# Antibody Fv variants against the relaxosome protein TraM

The target was the relaxosome protein TraM from the Klebsiella/Raoultella group.

Target sequence: MSKLEILTLKKAKSRTLQLSTLLMVISQNSVQEHERQSLVELAYDISCELASFMLEQEFPEVGHA

Starting Fv: VH: EVQLVQSGAEVKKPGASVKVSCKASGYTFLAYFIHWVRQAPGQGLEWIGYILPAFGTATYRRKFQGRVTMTADTSTSTVYMELSSLRSEDTAVYYCARGLIGPLHWAFDYWGQGTLVTVSS VL: DVQVTQSPSSLSASVGDRVTITCRSSQSVPYYFGYYYLSWYLHKPGKAPQLLIYEASYRASGVPDRFSGSGSGTDFTLTISSLQPEDFATYYCQQKENLTVTFGQGTKVEIK

Co-folded model of the target and the binder:
Amino acid sequence: MSKLEILTLKKAKSRTLQLSTLLMVISQNSVQEHERQSLVELAYDISCELASFMLEQEFPEVGHA
Amino acid sequence: EVQLVQSGAEVKKPGASVKVSCKASGYTFLAYFIHWVRQAPGQGLEWIGYILPAFGTATYRRKFQGRVTMTADTSTSTVYMELSSLRSEDTAVYYCARGLIGPLHWAFDYWGQGTLVTVSS
Amino acid sequence: DVQVTQSPSSLSASVGDRVTITCRSSQSVPYYFGYYYLSWYLHKPGKAPQLLIYEASYRASGVPDRFSGSGSGTDFTLTISSLQPEDFATYYCQQKENLTVTFGQGTKVEIK
């Protein structure tokens, strides 16, 4: 595997964990509305990064574009 | 071979809009983010925003929010950037650029040739 | 707002010289979640920018070994170990802050 491929996989794994954590935080009743909006935007952006990564892996077109 | 080919130069008056196209080829169009960057005469590079064609979602730098719209046409593998309410300081060369895949997309490995947009009275 | 300042703004150098360009951010470049979001580009008049370094230290495909990147926190460097005629250009560092990209003001490397 190239250095780029290894780094990309490591980052995708880390982003998956980050997304799970963000969604858990977003669900907390103690989070204020303006904080929740910012966290939702970040979570969506991370989900787009992961979709980008998975589409490049040439997975079947199911639930993606 | 990855290519990004942009539409030709534009001359506009203040208050008008401009729509620059960026046609992609040689890679999986839906999977890669396209960023837009401009350079005004005598200035450095300024990032405008990005779009992920698969979802058609875009993110814009705050200073352009409300004036810029990015769209993608999957049937032609083309991304568009439209900038409205043009001012003389919007005179610049506008580039589209492809991000690396996935979470690395904040580094831009292939760039279009640039489109000169001139805003003058 | 985060500011990204390159040093020097310009320099004159001869073929074969070792060149070092510094990129300094007014705030620490984020390393949360295991990432450095710092890249280096080469830009010549009339041409599109070219990616040299991503993730602070990884060379992009086709970039010669004479280019290297390093640094952490607020200070990052691009080093050209032996300057070649094709290396006379303007160099930009780029960092990501949240969902925003900021370029340094550029460093012009001129023949002398």

All structures and binding effects were computed rather than measured, and may be mistaken.

## Round 1: L:Tyr37Arg

L:Tyr37Arg replaced a CDR-L1 tyrosine that hydrogen-bonded to target Arg15 (H: and L: mark the binder's heavy and light chains, each numbered sequentially; target residues are unprefixed). The replacement appeared to impair predicted binding severely. No reliable pose emerged, possibly because the new arginine repelled Arg15 and Lys11.

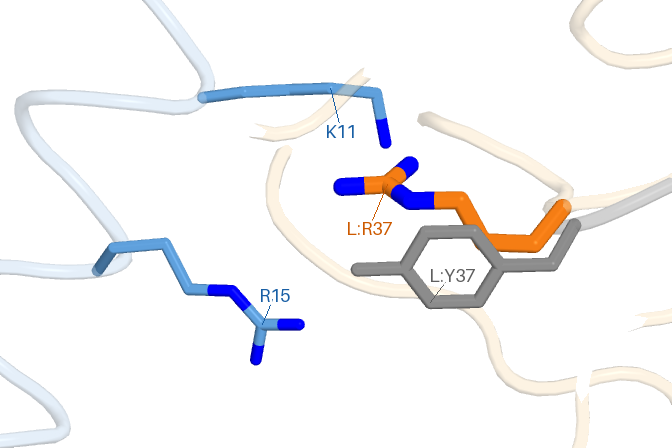
L:Tyr37Arg overlaid on the earlier pose, with the old side chain gray, the new one orange, and target Lys11 and Arg15 blue. Here and below, any dashes link polar atoms that lie close in one sampled model; the text follows the consensus of the predictions, so the two can differ.

## Round 2: H:Leu100Pro

H:Leu100 only grazed Leu4. Its replacement by proline in CDR-H3 was predicted to weaken binding greatly. The new contacts were uncertain, but with so little contact to lose, proline probably distorted the loop's backbone.

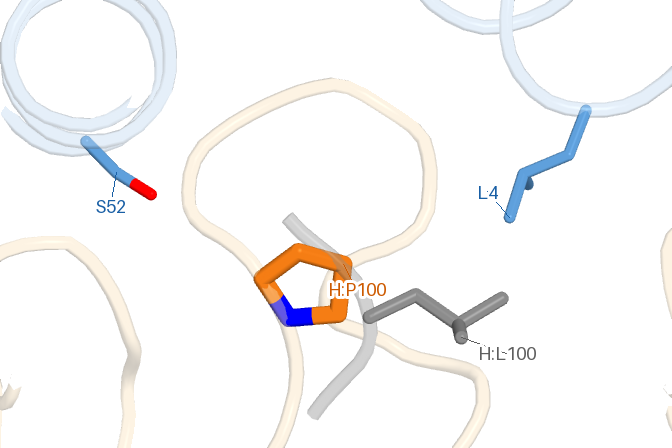
H:Leu100Pro overlaid on the earlier pose, near target Leu4 and Ser52.

## Round 3: H:His105Ile

H:His105 in CDR-H3 rested against Glu49. The binder carrying isoleucine here underperformed the incumbent, still the starting design, in modelled binding. Its placement was unreliable; a nonpolar side chain may have suited the carboxylate less well than histidine.

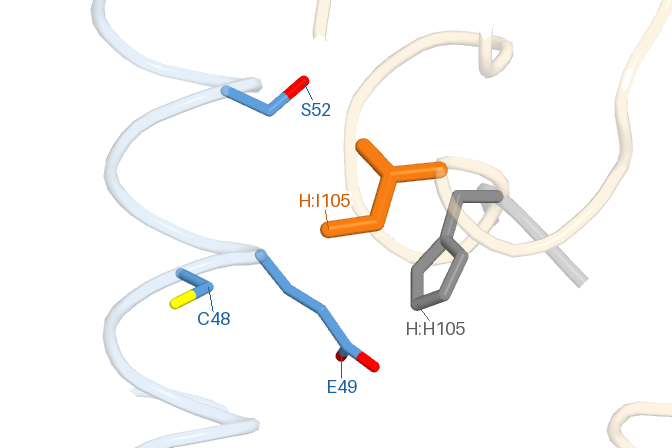
H:His105Ile with target Cys48, Glu49 and Ser52.

## Round 4: H:Leu100Ile and H:Pro103Tyr

These CDR-H3 replacements altered H:Leu100, which brushed Leu4, and H:Pro103, which lay against Lys11 and Ala12. Together they appeared to reduce predicted binding sharply. No dependable pose resulted. Losing proline's rigidity may have mattered, but the two effects were not separated.

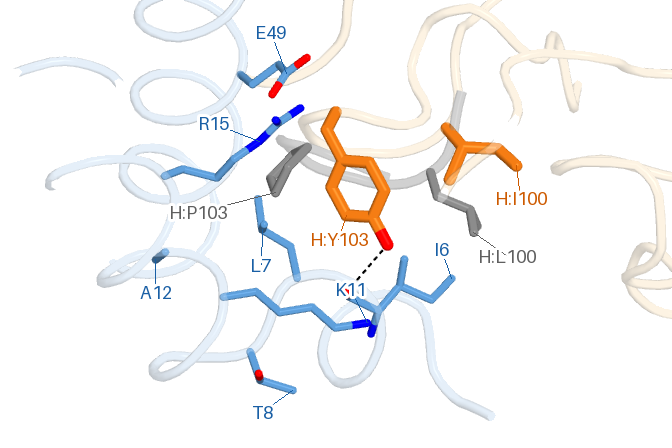
H:Leu100Ile and H:Pro103Tyr with target residues including Lys11, Ala12, Arg15 and Glu49.

## Round 5: H:Gly102Asp

H:Gly102 hydrogen-bonded through its backbone to Ser52. Aspartate at this CDR-H3 position greatly weakened computed binding. The complex was poorly defined, perhaps because the loop had no room for a side chain.

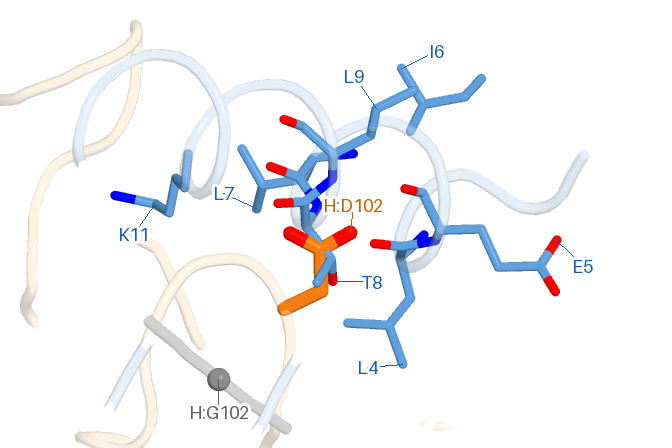
H:Gly102Asp overlaid on the earlier pose, with target residues including Leu7, Thr8 and Lys11.

## Round 6: H:Gly102Gln

H:Gly102Gln placed a neutral side chain at the same Ser52 contact. This binder fell far short of the incumbent in predicted binding. It also lacked a reliable pose, suggesting that charge alone did not explain the aspartate result.

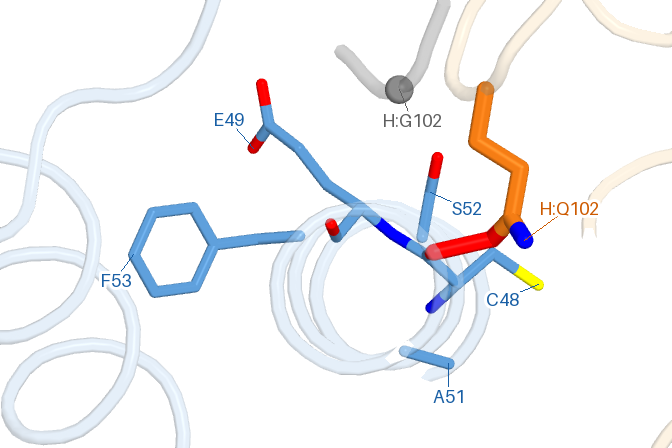
H:Gly102Gln with target residues including Glu49, Ser52 and Phe53.

## Round 7: H:Phe33Lys and L:Tyr35Val

H:Phe33 in CDR-H1 covered Cys48, Glu49 and Ser52. L:Tyr35 in CDR-L1 touched Lys11 and Ser14 and hydrogen-bonded to the Lys11 backbone. Replacing them with lysine and valine, respectively, appeared to impair modelled binding severely. New contacts could not be assigned, and the loss of either ring could have been responsible.

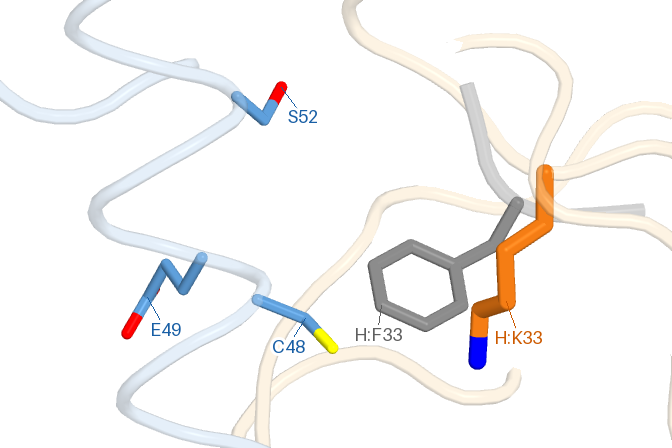
H:Phe33Lys with target Cys48, Glu49 and Ser52.

## Round 8: L:Tyr58Glu

L:Tyr58 leaned on Leu7. Glutamate at this CDR-L2 position left predicted binding about the same and was not retained. It kept the Leu7 contact and formed a salt bridge with Lys3. Elsewhere, H:Thr57 gained a hydrogen bond to Tyr44 and H:Pro103 reached Glu49, while L:Tyr35 stopped packing against Lys11. Gains and losses may have cancelled.

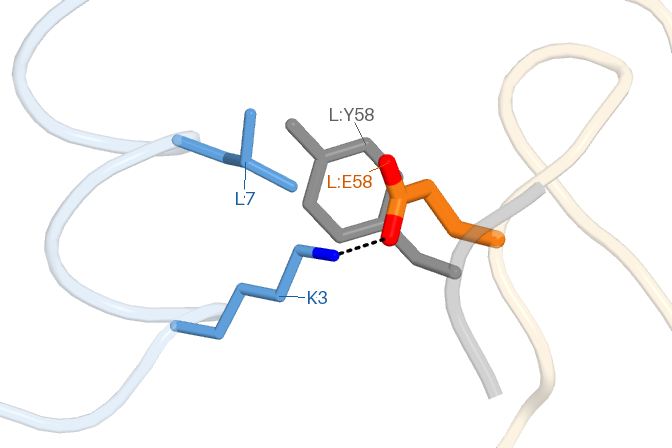
L:Tyr58Glu with target Lys3 and Leu7.

## Round 9: H:Leu52Ile

H:Leu52 in CDR-H2 contacted Cys48. The binder carrying isoleucine ranked far below the incumbent in computed binding. No trustworthy pose explained this, although branching next to the backbone may have fitted poorly.

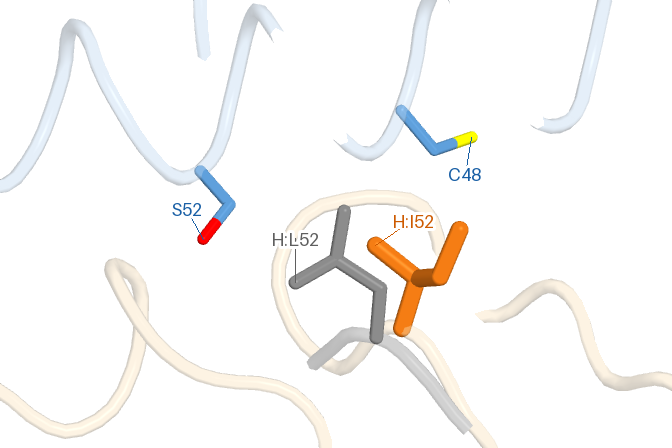
H:Leu52Ile overlaid on the earlier pose, near target Cys48 and Ser52.

## Round 10: H:Pro103Leu

H:Pro103Leu changed only the proline facing Lys11 and Ala12. It appeared to impair predicted binding heavily. The pose was unresolved, consistent with proline holding CDR-H3 in shape, as suspected in round 4.

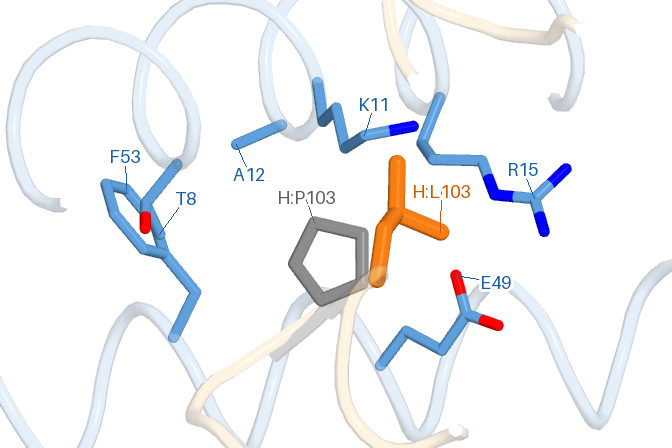
H:Pro103Leu overlaid on the earlier pose, with target residues including Lys11, Ala12 and Glu49.

## Round 11: H:Gly102Arg

H:Gly102Arg put a positive charge where glycine had bonded to Ser52. This CDR-H3 replacement was predicted to weaken binding greatly and gave no settled pose. Acidic, neutral and basic side chains had fared alike, implying a need for glycine's small size or backbone freedom.

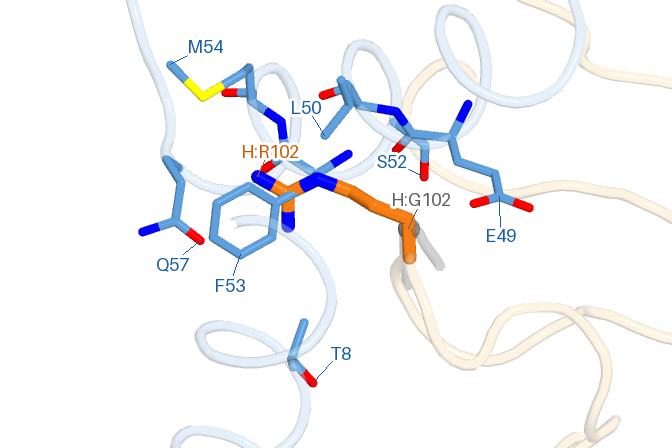
H:Gly102Arg overlaid on the earlier pose, with target residues including Thr8, Glu49 and Ser52.

## Round 12: H:Thr28Asn

H:Thr28 in CDR-H1 made marginal contact with Glu56. The binder carrying asparagine outperformed the incumbent in predicted binding and succeeded it. H:Asn28 lightly touched Leu55, Glu56, Phe59 and Val62. Its amide may have reached this end of the helix better, though such faint contacts explained little.

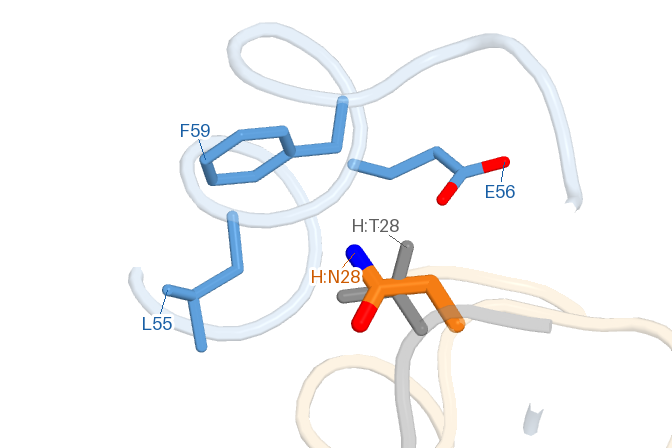
H:Thr28Asn with target Leu55, Glu56 and Phe59.

## Round 13: H:Leu52Phe and H:Ile101Tyr

H:Leu52 touched Cys48, while H:Ile101 in CDR-H3 met Thr8, Ser52 and Glu56. Replacing them with phenylalanine and tyrosine, respectively, appeared to improve modelled binding, and both were carried forward. H:Phe52 spanned Cys48, Ala51 and Ser52, and H:Tyr101 lay against Leu4, Thr8, Phe53 and Glu56, bridging two helices. Broader aromatic packing probably outweighed the lost hydrogen bond between H:Trp106 and Glu49, but neither replacement could be credited alone.

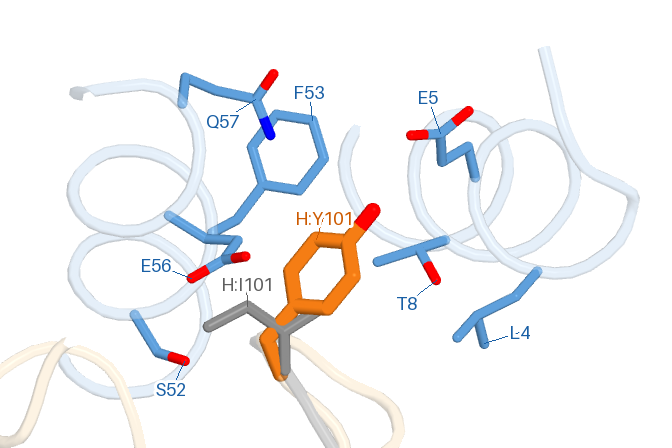
H:Ile101Tyr with target residues including Leu4, Thr8, Phe53 and Glu56.

## Round 14: H:Ala31Tyr and L:Tyr58Phe

H:Ala31 sat against Leu55 and Glu56 with its backbone hydrogen-bonded to Ser52, and L:Tyr58 contacted Leu7. The CDR-H1 and CDR-L2 replacements together weakened predicted binding greatly, so the incumbent stayed. H:Tyr31 retained only Glu56, and L:Phe58 had no persistent contact. Packing was also lost between H:Tyr32 and Glu56, H:Phe33 and Ser52, and H:Leu100 and Leu4. The bulky tyrosine may have displaced the binder, although neither change was tested separately.

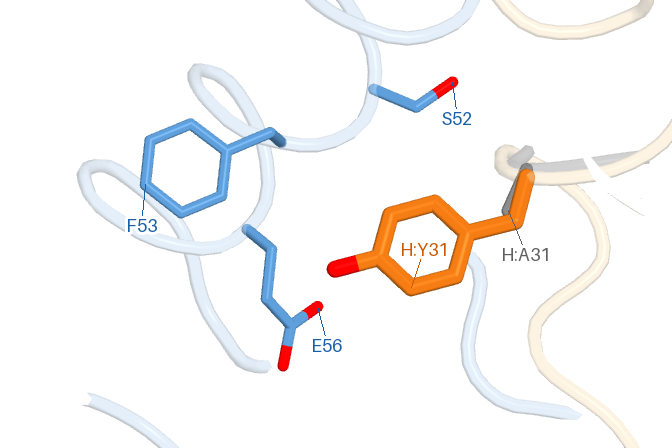
H:Ala31Tyr, with the old binder overlaid on the new pose, near target Ser52, Phe53 and Glu56.

## Round 15: L:Leu99Arg

L:Leu99 in CDR-L3 abutted Asp45. The binder carrying arginine surpassed the incumbent in computed binding and took its place. L:Arg99 formed salt bridges with Glu41 and Asp45, while H:Tyr50 lost its hydrogen bond to Asp45. A long, positive side chain likely suited this acidic patch better than leucine.

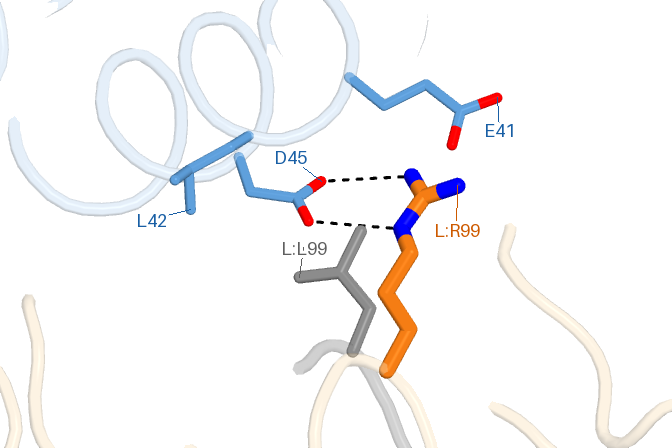
L:Leu99Arg with target Glu41, Leu42 and Asp45.

## H:Thr28Asn, H:Leu52Phe, H:Ile101Tyr and L:Leu99Arg combined

The best design carried these four replacements and ranked far above the start in predicted binding, with a confidently modelled interface.

Final Fv: VH: EVQLVQSGAEVKKPGASVKVSCKASGYNFLAYFIHWVRQAPGQGLEWIGYIFPAFGTATYRRKFQGRVTMTADTSTSTVYMELSSLRSEDTAVYYCARGLYGPLHWAFDYWGQGTLVTVSS VL: DVQVTQSPSSLSASVGDRVTITCRSSQSVPYYFGYYYLSWYLHKPGKAPQLLIYEASYRASGVPDRFSGSGSGTDFTLTISSLQPEDFATYYCQQKENRTVTFGQGTKVEIK

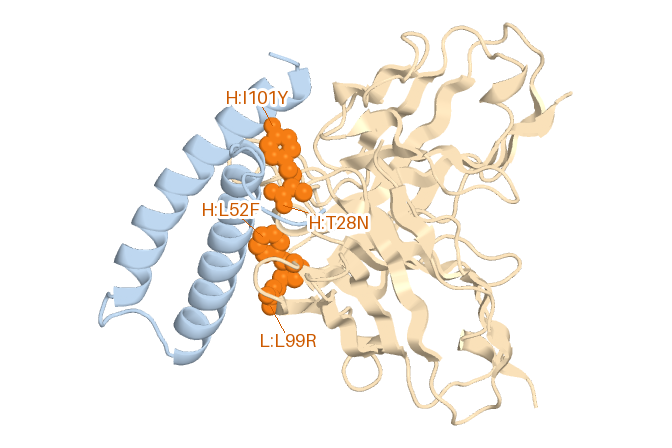
The final complex, with TraM pale blue, the binder pale orange, and side chains differing from the start as orange spheres.

## What the predictions favored against TraM

The predictions favored a CDR-H3 lying across both helices, with H:Leu100 and H:Leu104 against Leu4 and Leu7, glycine at H:102 bonding to Ser52, and proline at H:103. Aromatic rings at H:52 and H:101 were favored as a pair, while H:Phe33 and H:Phe55 added cover around Cys48. Small H:Ala31 fitted beside Leu55 and Glu56, and polar H:Asn28 hydrogen-bonded to the Leu55 backbone in the final model. Complementary charges completed the interface, with L:Arg99 facing Glu41 and Asp45, and L:Glu55 facing Lys11.

The predictions argued against side chains at H:102, replacing H:Pro103, proline at H:100, isoleucine at H:52 or H:105, and arginine at L:37 near the target's basic patch. On paired evidence only, they also disfavored removing the rings at H:33 and L:35, and enlarging H:31 while dropping the L:Tyr58 hydroxyl.